# Designing a minibinder against a nuclear transport factor 2 family protein

The target was a nuclear transport factor 2 family protein from Pseudomonadota.

Target sequence: MQIKPAPTTPPAVVPYGHPDFFDAYGAAWGFKETLINFYAPDGQYTDKASMVVVKGHEMLARFMKVYLQFSPKCTVTFINWIKSDKGFAAEWVWEGTNDGPLRLHGQESPKNGKPWSIPGISICTVNDQGKIQTHADYWDSDALLATWK

Starting binder: MKSPMYYKVVDIIRDVLFGGDGDDDDLSEEERKETYKEYLEEIKDADDDELFAFMVYHDLPVALLNQ

Predicted starting complex, target first:
């Protein structure tokens, strides 16, 4: 399986409404210090598949450490979206390799370097500064766990 | 000295294992006590990032750390 090469440098931080927003925000998921700057200071991220809810930059960065330890070169590519001035719903693909540890739903990554490509959807709201206020991810974690065989 | 997050995590573990809401799992009282000891041993030297990862691994309610 071939996956999109991960960016080697952080994307620019741009506000919602900027023409590069979706490319930059997707790429930022591979860069802890960059992603948090897309969020309001009290912004909330929710991952429905892992039942994670984090609020604020510090807690979001801690969540990122969990999946970046697993796949340091992972990235998100937004495929299409429906948007308004106040937020968006977007389809994405999350891609990476099994490079390190992750323990999820009672299973452990085999750390075998195997690539994976997992689809999902985000529902997001933005504030008046063009920062993410809320971001909820909906995806099937069994699709990721199936790649650990 | 343990961090403030450490004590929050211990409180969450106690609530999950010994709160009335936890009676819907299959664990006996003895199994809950043993799990509690195992969890405390697992986190005894954990920093805040390791505490967070512990919560995610065990499907513990991470949302309660946002308080």
């Amino acid at each position: 399986m071939q996956i999109k090469p991960a960016p080697t440098t952080p994307p620019a931080v741009v506000p919602y409404g900027h023409p590069d927003f979706f490319d930059a925000y997707g790429a930022a998921w591979g860069f802890k210090e960059t992603l948090i700057n897309f969020y309001a200071p009290d912004g909330q991220y929710t991952d429905k598949a892992s039942m994670v809810v984090v609020k604020g930059h510090e807690m979001l960065a801690r969540f990122m450490k969990v999946y970046l330890q697993f796949s340091p070169k992972c990235t998100v590519t937004f495929i299409n979206w429906i948007k308004s001035d106040k937020g968006f719903a977007a389809e994405w693909v999350w891609e990476g390799t099994n490079d390190g540890p992750l323990r999820l739903h009672g299973q452990e990554s085999p750390k075998n370097g195997k690539p994976w490509s997992i689809p999902g959807i985000s529902i997001c709201t933005v504030n008046d500064q063009g920062k993410i206020q809320t971001h909820a991810d909906y995806w099937d974690s069994d699709a990721l766990l199936a790649t650990w065989k | 000295m343990k961090s403030p997050m450490y004590y929050k995590v211990v409180d969450i573990i106690r609530d999950v294992l010994f709160g009335g809401d936890g009676d819907d799992d299959d664990l006996s009282e003895e199994e809950r006590k043993e799990t509690y000891k195992e969890y405390l041993e697992e986190i005894k030297d954990a920093d805040d990032d390791e505490l967070f990862a512990f919560m995610v691994y065990h499907d513990l309610p991470v949302a309660l750390l946002n308080q």

Every structure and binding outcome here came from computation, and nothing was measured.

## Helix 4 and its neighbours

We began with two swaps at once in the binder, M5F and N66L. With both applied, binding was predicted to fall sharply. M5, in helix 1, had only grazed the target's M59 and R62. N66, in helix 4, had hydrogen-bonded to the backbone of the target's V53 and K55 while resting against V54 and K55. The variant could not be placed reliably on the target. A leucine side chain cannot make those hydrogen bonds, which made it a suspect, but this trial could not separate the two swaps.

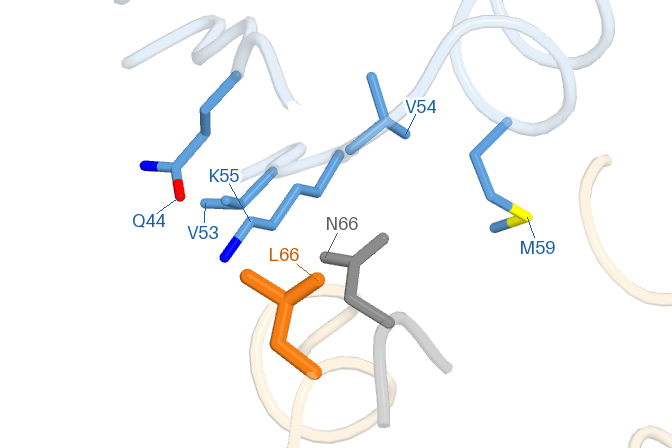
N66L near target Q44, V53, V54, K55 and M59, with the old side chain gray, the new one orange and target residues blue. Only one of the repeated predictions is pictured each time, with dashes for its possible hydrogen bonds; the discussion ignores those that don't recur across predictions.

Next came the residue just before it, with L65K. The sequence containing this swap was predicted to bind much more loosely than the running best, still the starting design. L65 had lain against the target's M59, one nonpolar side chain on another, and with lysine no convincing complex emerged. A charge probably sat poorly against that methionine.

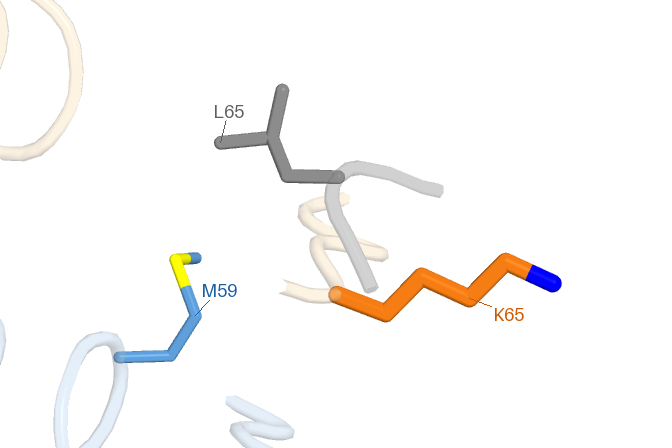
L65K beside target M59, with the variant laid onto the earlier design's pose.

Then we moved to the binder's helix 3, with D49F. Relative to the running best, it seemed to strongly disfavor the modelled complex. D49 had formed salt bridges with the target's R62 and K65, both on a helix. Phenylalanine offered those positive charges no counter-charge, and the variant's position on the target became uncertain. The lost pairing was the likely reason.

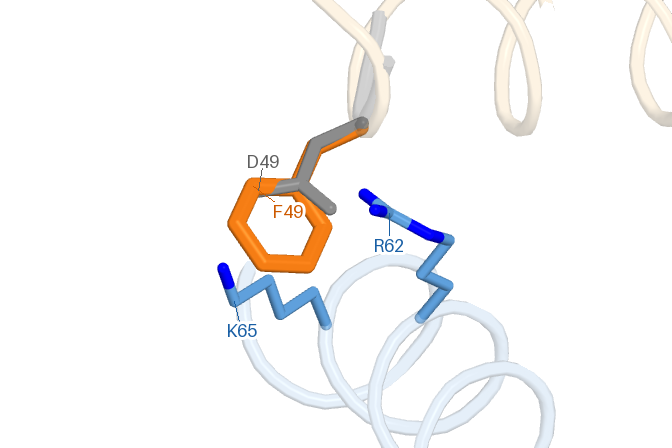
D49F beside target R62 and K65, with the variant overlaid on the earlier design's pose.

Back in helix 4, V62I was combined with N66L. With this pair applied, predicted binding went down. The binder's V62 had only brushed the target's strand residues V53 and V54. Isoleucine added a little bulk there, leucine again removed the hydrogen-bonding group at 66, and no dependable arrangement was found. Both double swaps had contained N66L, which deepened the suspicion, but it was never tested alone.

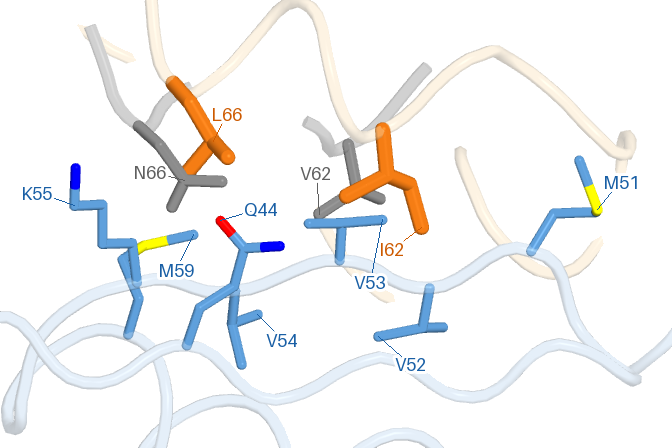
N66L and V62I with target Q44, M51, V52, V53, V54, K55 and M59.

## The binder's loop and the end of helix 3

The next trial was D59I, in the loop between the binder's helices 3 and 4. The sequence containing it was predicted to bind about as tightly as before, and the swap was not kept. The aspartate had leaned on the target's M51. Isoleucine preserved that contact and reached the target's H105, while the binder's Y57 picked up the target's L102. So here we had added contacts with no clear gain, and the contacts alone did not say why.

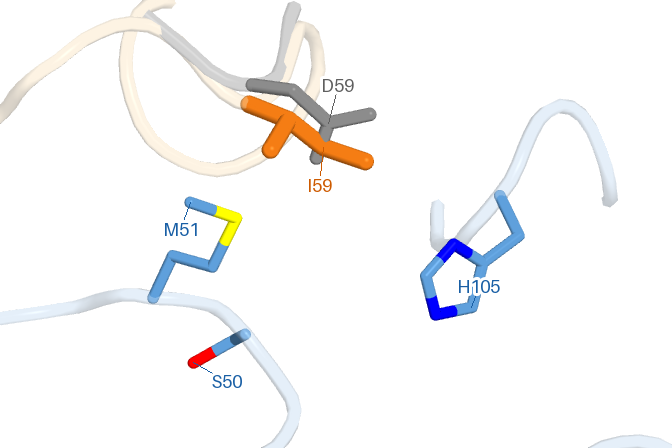
D59I with target S50, M51 and H105.

At the same position we then had D59S. Relative to the running best, it seemed to favor the predicted complex, and it became the new running best. The serine gave up the target's M51 and held no lasting contact of its own. The gains were two residues away, where the binder's Y57 now hydrogen-bonded to the target's Q69 and lay against L102. Perhaps the smaller side chain let the end of helix 3 settle differently. Since the L102 contact had also appeared with isoleucine, the bond to Q69 was the more distinctive change.

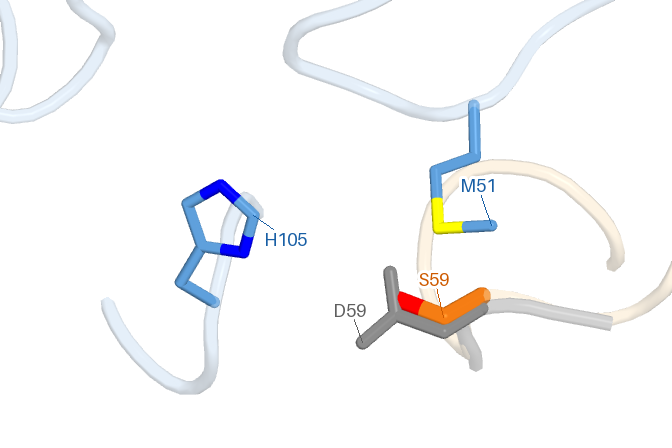
D59S with target M51 and H105.

That tyrosine was the subject of the next trial, Y57D. With it applied, binding was expected to drop steeply. Y57 had bonded to the target's Q69 and covered L102 and R103, in a target loop. Aspartate kept only a faint touch on R103, and the salt bridge from the binder's E42 to that arginine disappeared too. You might have expected an acid to suit an arginine, but this spot apparently needed reach and nonpolar surface.

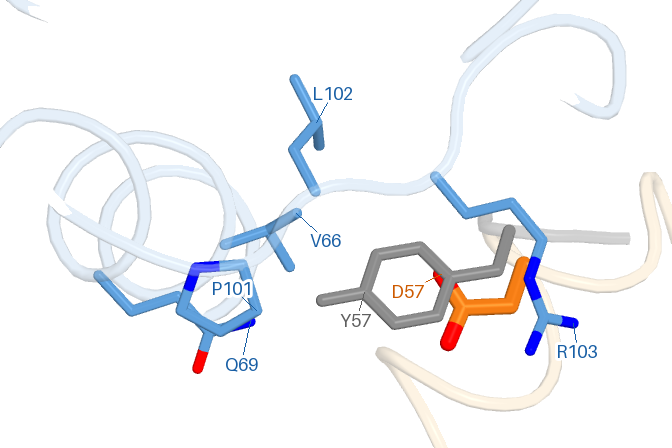
Y57D with target V66, Q69, P101, L102 and R103.

A larger ring followed, with Y57W. The sequence containing it was predicted to bind more loosely, though the loss was smaller than with aspartate. Tryptophan still lay against the target's R103, but it lost L102 and the bond to Q69, and the binder's E42 again lost its salt bridge. Nonpolar bulk was evidently not enough, and the broad ring may have been the wrong shape to meet L102. Tyrosine stayed.

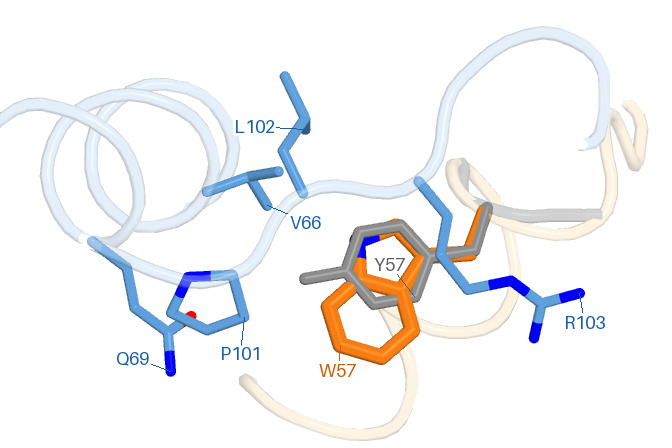
Y57W with target V66, Q69, P101, L102 and R103.

## Facing the target's helix and strands

We returned to the binder's helix 4 with L65F. Relative to the running best, it seemed to weigh heavily against complex formation in the prediction. Where leucine had met the target's M59, phenylalanine left no trustworthy binding geometry. This replacement was nonpolar, so charge could not account for both results at 65. Taken with lysine, it suggested that leucine's size and shape mattered as well.

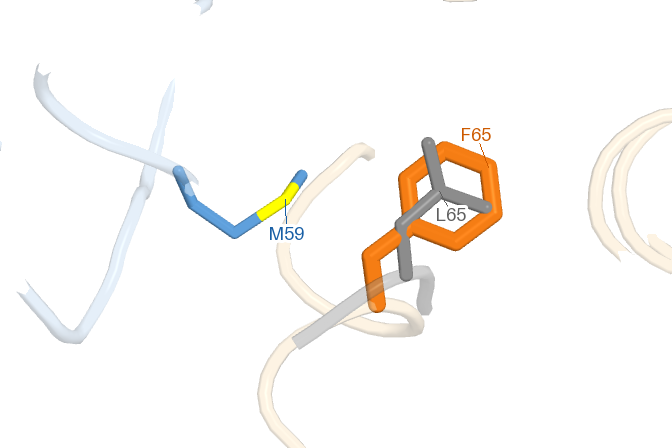
L65F beside target M59.

Next was D49Y, in helix 3. With it applied, predicted binding fell a long way. The aspartate's salt bridges to the target's R62 and K65 were no longer possible, and the binder found no well-defined seat. Tyrosine's hydroxyl did not rescue what phenylalanine had lost. Both results fitted a need for negative charge, although both rings might also have been too bulky.

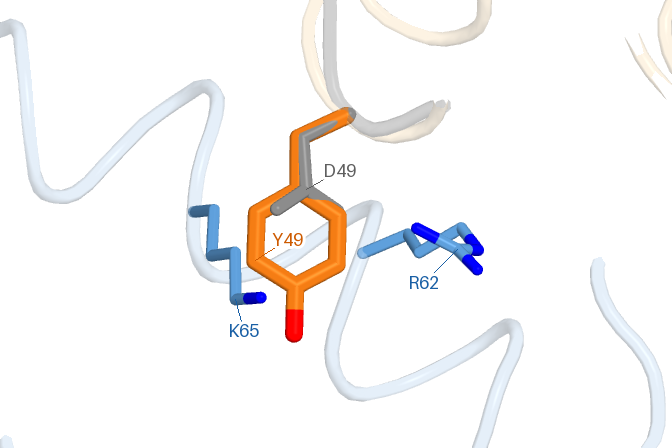
D49Y beside target R62 and K65, with the variant placed on the earlier design's pose.

One turn along the same helix came A53D. The sequence containing it was predicted to bind far more weakly. The binder's A53 had made only slight contact with the target's V66, yet with aspartate the complex could not be modelled with confidence. A plausible reading was that the swap pushed a larger, charged group against a nonpolar surface, where it would be poorly solvated.

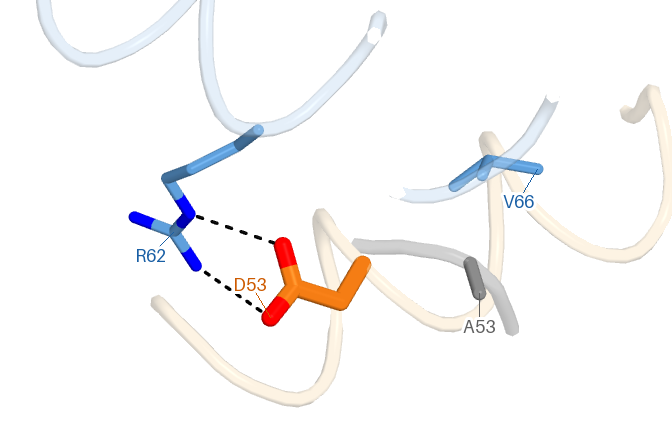
A53D with target R62 and V66.

Another acid went into the binder's helix 4, with V62E. Relative to the running best, it appeared to greatly disfavor the computed complex. The valine had just skimmed the target's V53 and V54, and the glutamate variant had no reliable placement. Those valines offered nothing to balance a charge, which may explain the result. Again, a light contact had not meant that a position was free to change.

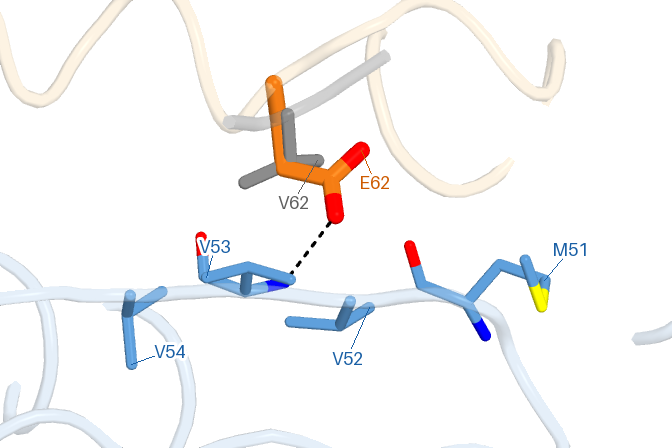
V62E with target M51, V52, V53 and V54.

The swap D48N, in the binder's helix 3, kept the shape of a side chain while removing its charge. With it applied, binding was predicted to go down. D48 had formed a salt bridge with the target's R62, whereas asparagine hardly met the arginine at all. Because the two side chains are so close in size, this was our cleanest sign that negative charge was useful near R62.

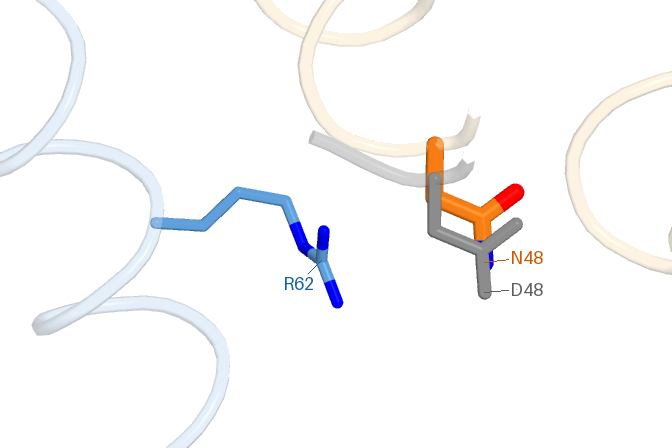
D48N beside target R62.

Then came N66Q, in helix 4. The sequence containing it was predicted to bind more tightly, and it became the running best, carrying S59 along. Asparagine had bonded to the backbone of the target's V53 and K55. Glutamine kept the backbone bond and the side-chain contact at K55, let go of V53 and V54, and reached the target's M59. The extra methylene apparently let it touch that methionine while its amide still served the strand.

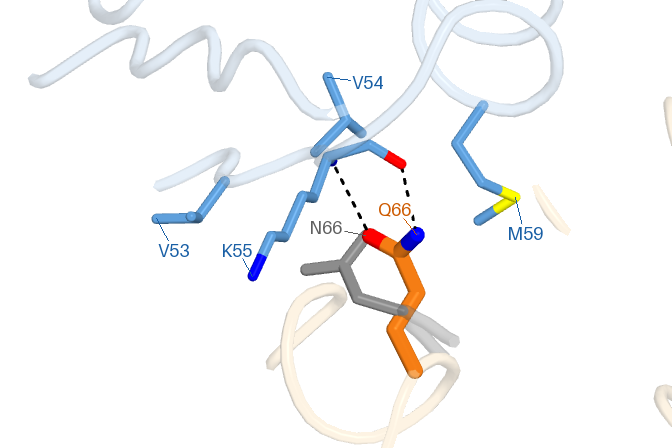
N66Q with target V53, V54, K55 and M59.

## Helix 3, the adjoining loop and their partners

We went back to the binder's position 53 with A53G. Relative to the running best, it seemed to strongly disfavor the modelled complex. Glycine stayed in marginal contact with the target's V66, much as alanine had, but the binder's Y57 lost both its bond to the target's Q69 and its contact with L102. Glycine tends to loosen helices, so the effect may have travelled one turn along to the tyrosine. Alanine, small and comfortable in a helix, had now outperformed both alternatives.

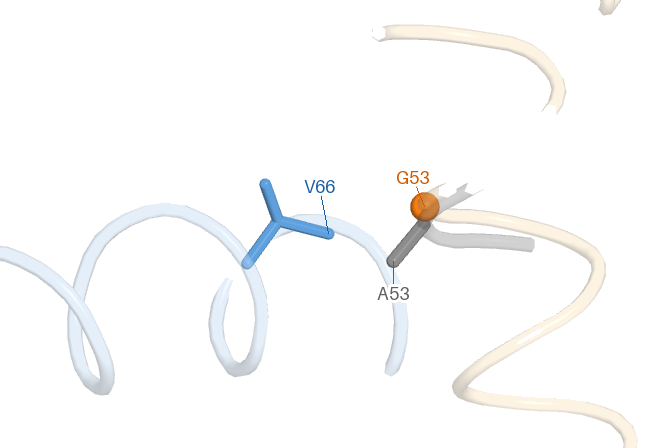
A53G beside target V66.

Next was Y57M. With it applied, predicted binding stayed roughly flat, and the running best did not change. Methionine kept the contacts with the target's L102 and R103 but gave up the hydrogen bond to Q69. Elsewhere, the binder's M5 lost contact with the target's R62, and the binder's E42 lost its salt bridge to R103. That was informative, because neither the Q69 bond nor that salt bridge now looked essential. What tyrosine and methionine shared, and aspartate and tryptophan lacked, was contact with L102.

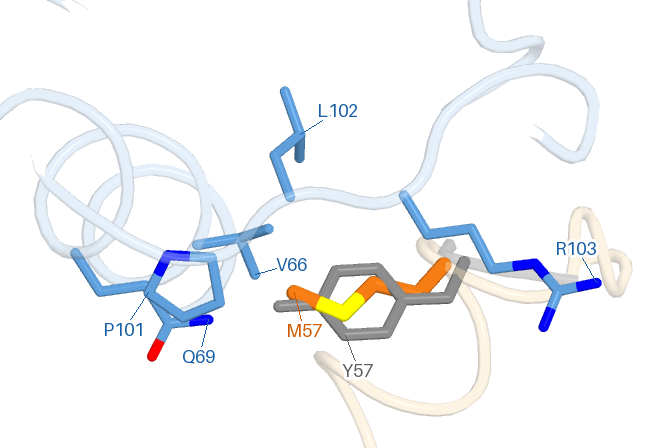
Y57M with target V66, Q69, P101, L102 and R103.

Y57M was then paired with S59D, which restored the original aspartate in the binder's loop. The sequence containing both was predicted to bind more tightly and became the running best. M57 again lay against the target's L102 and R103, with the same losses at M5 and E42. But where serine had held no regular partner, D59 now nestled against the target's H105, hydrogen-bonding to its side chain and backbone. The binder's V62 also gained a backbone-to-backbone hydrogen bond and a nonpolar contact with the target's M51, and the binder's A63 met the target's V53.

Y57M alone had been neutral, so the aspartate made the difference in this setting. Yet earlier, with Y57 and N66 in place, serine had been preferred to it. The value of D59 seemed to depend on the rest of the binder, possibly because the flexible methionine allowed the loop to approach H105.

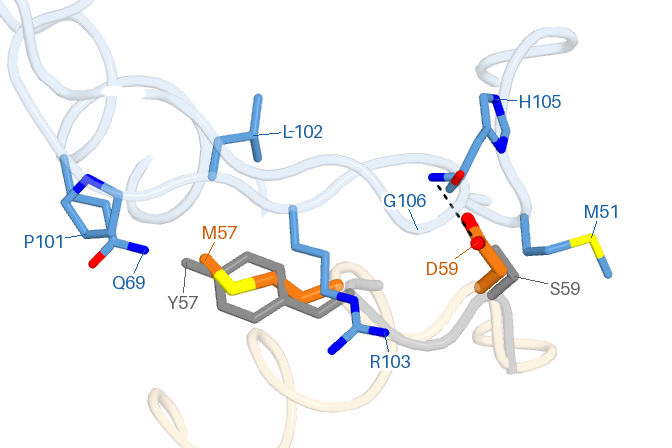
Y57M and S59D with target M51, Q69, P101, L102, R103, H105 and G106.

Then came F52N, in the binder's helix 3. Relative to the running best, it seemed to severely disfavor the predicted complex. F52 had sat among the target's V54, M59, R62, F63 and V66, spanning a strand and a helix. With asparagine, no credible docked structure remained. A small polar amide presumably could not fill that largely nonpolar site, and phenylalanine was retained.

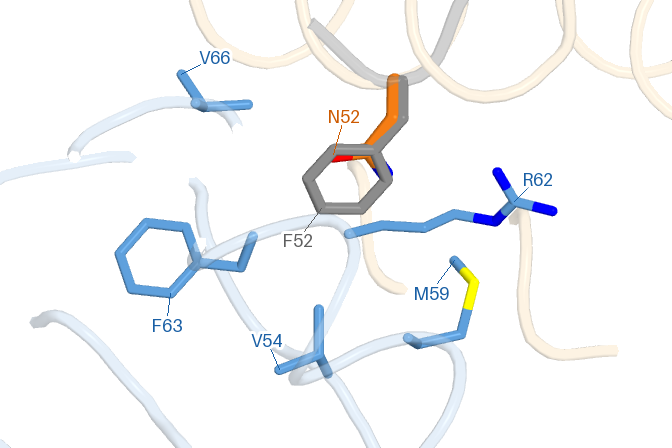
F52N with target V54, M59, R62, F63 and V66, with the variant superimposed on the earlier design's pose.

## What this target asked for

The best design overall differed from the start only by Y57M and N66Q, since position 59 had gone to serine and back. It was predicted to bind far better than the starting binder, with a confidently modelled interface.

Final binder: MKSPMYYKVVDIIRDVLFGGDGDDDDLSEEERKETYKEYLEEIKDADDDELFAFMVMHDLPVALLQQ

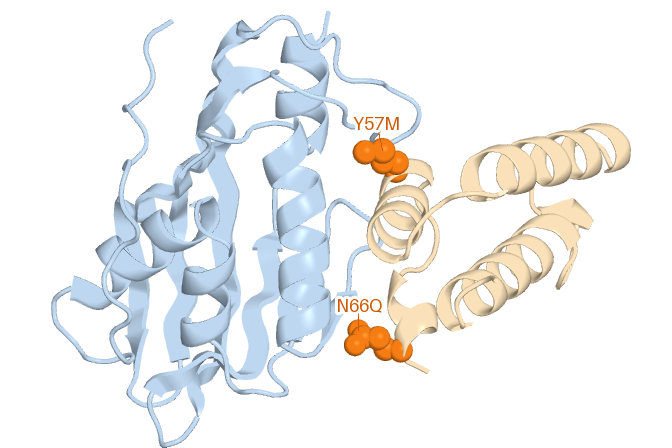
The whole final complex, with the target pale blue, the binder pale orange and side chains that differ from the start as orange spheres.

The predictions favored a nonpolar centre, with the binder's aromatic F52 set among the target's V54, M59, F63 and V66, and the binder's L65 against M59. The binder's V56, V62 and A63 added nonpolar contacts along the target's M51 to V53, although V56 and A63 were never varied. Alanine was preferred at binder position 53.

Around that centre, they favored well-matched partners. The binder's D49 paired with the target's R62 and K65, and an acid was preferred at 48 too, though it was not among the final design's main contacts. The binder's Q66 offered an amide to the backbone of the target's K55. Binder position 57 needed a side chain that could lie against the target's L102 and R103, and with M57 and Q66 present, an aspartate at 59 engaged the target's H105.

On the binder, the predictions argued against charges at 53, 57, 62 and 65, aromatic rings at 49 and 65, tryptophan at 57, glycine at 53 and a small polar residue at 52. Leucine at 66 also looked unfavorable, though it was only ever seen alongside another swap.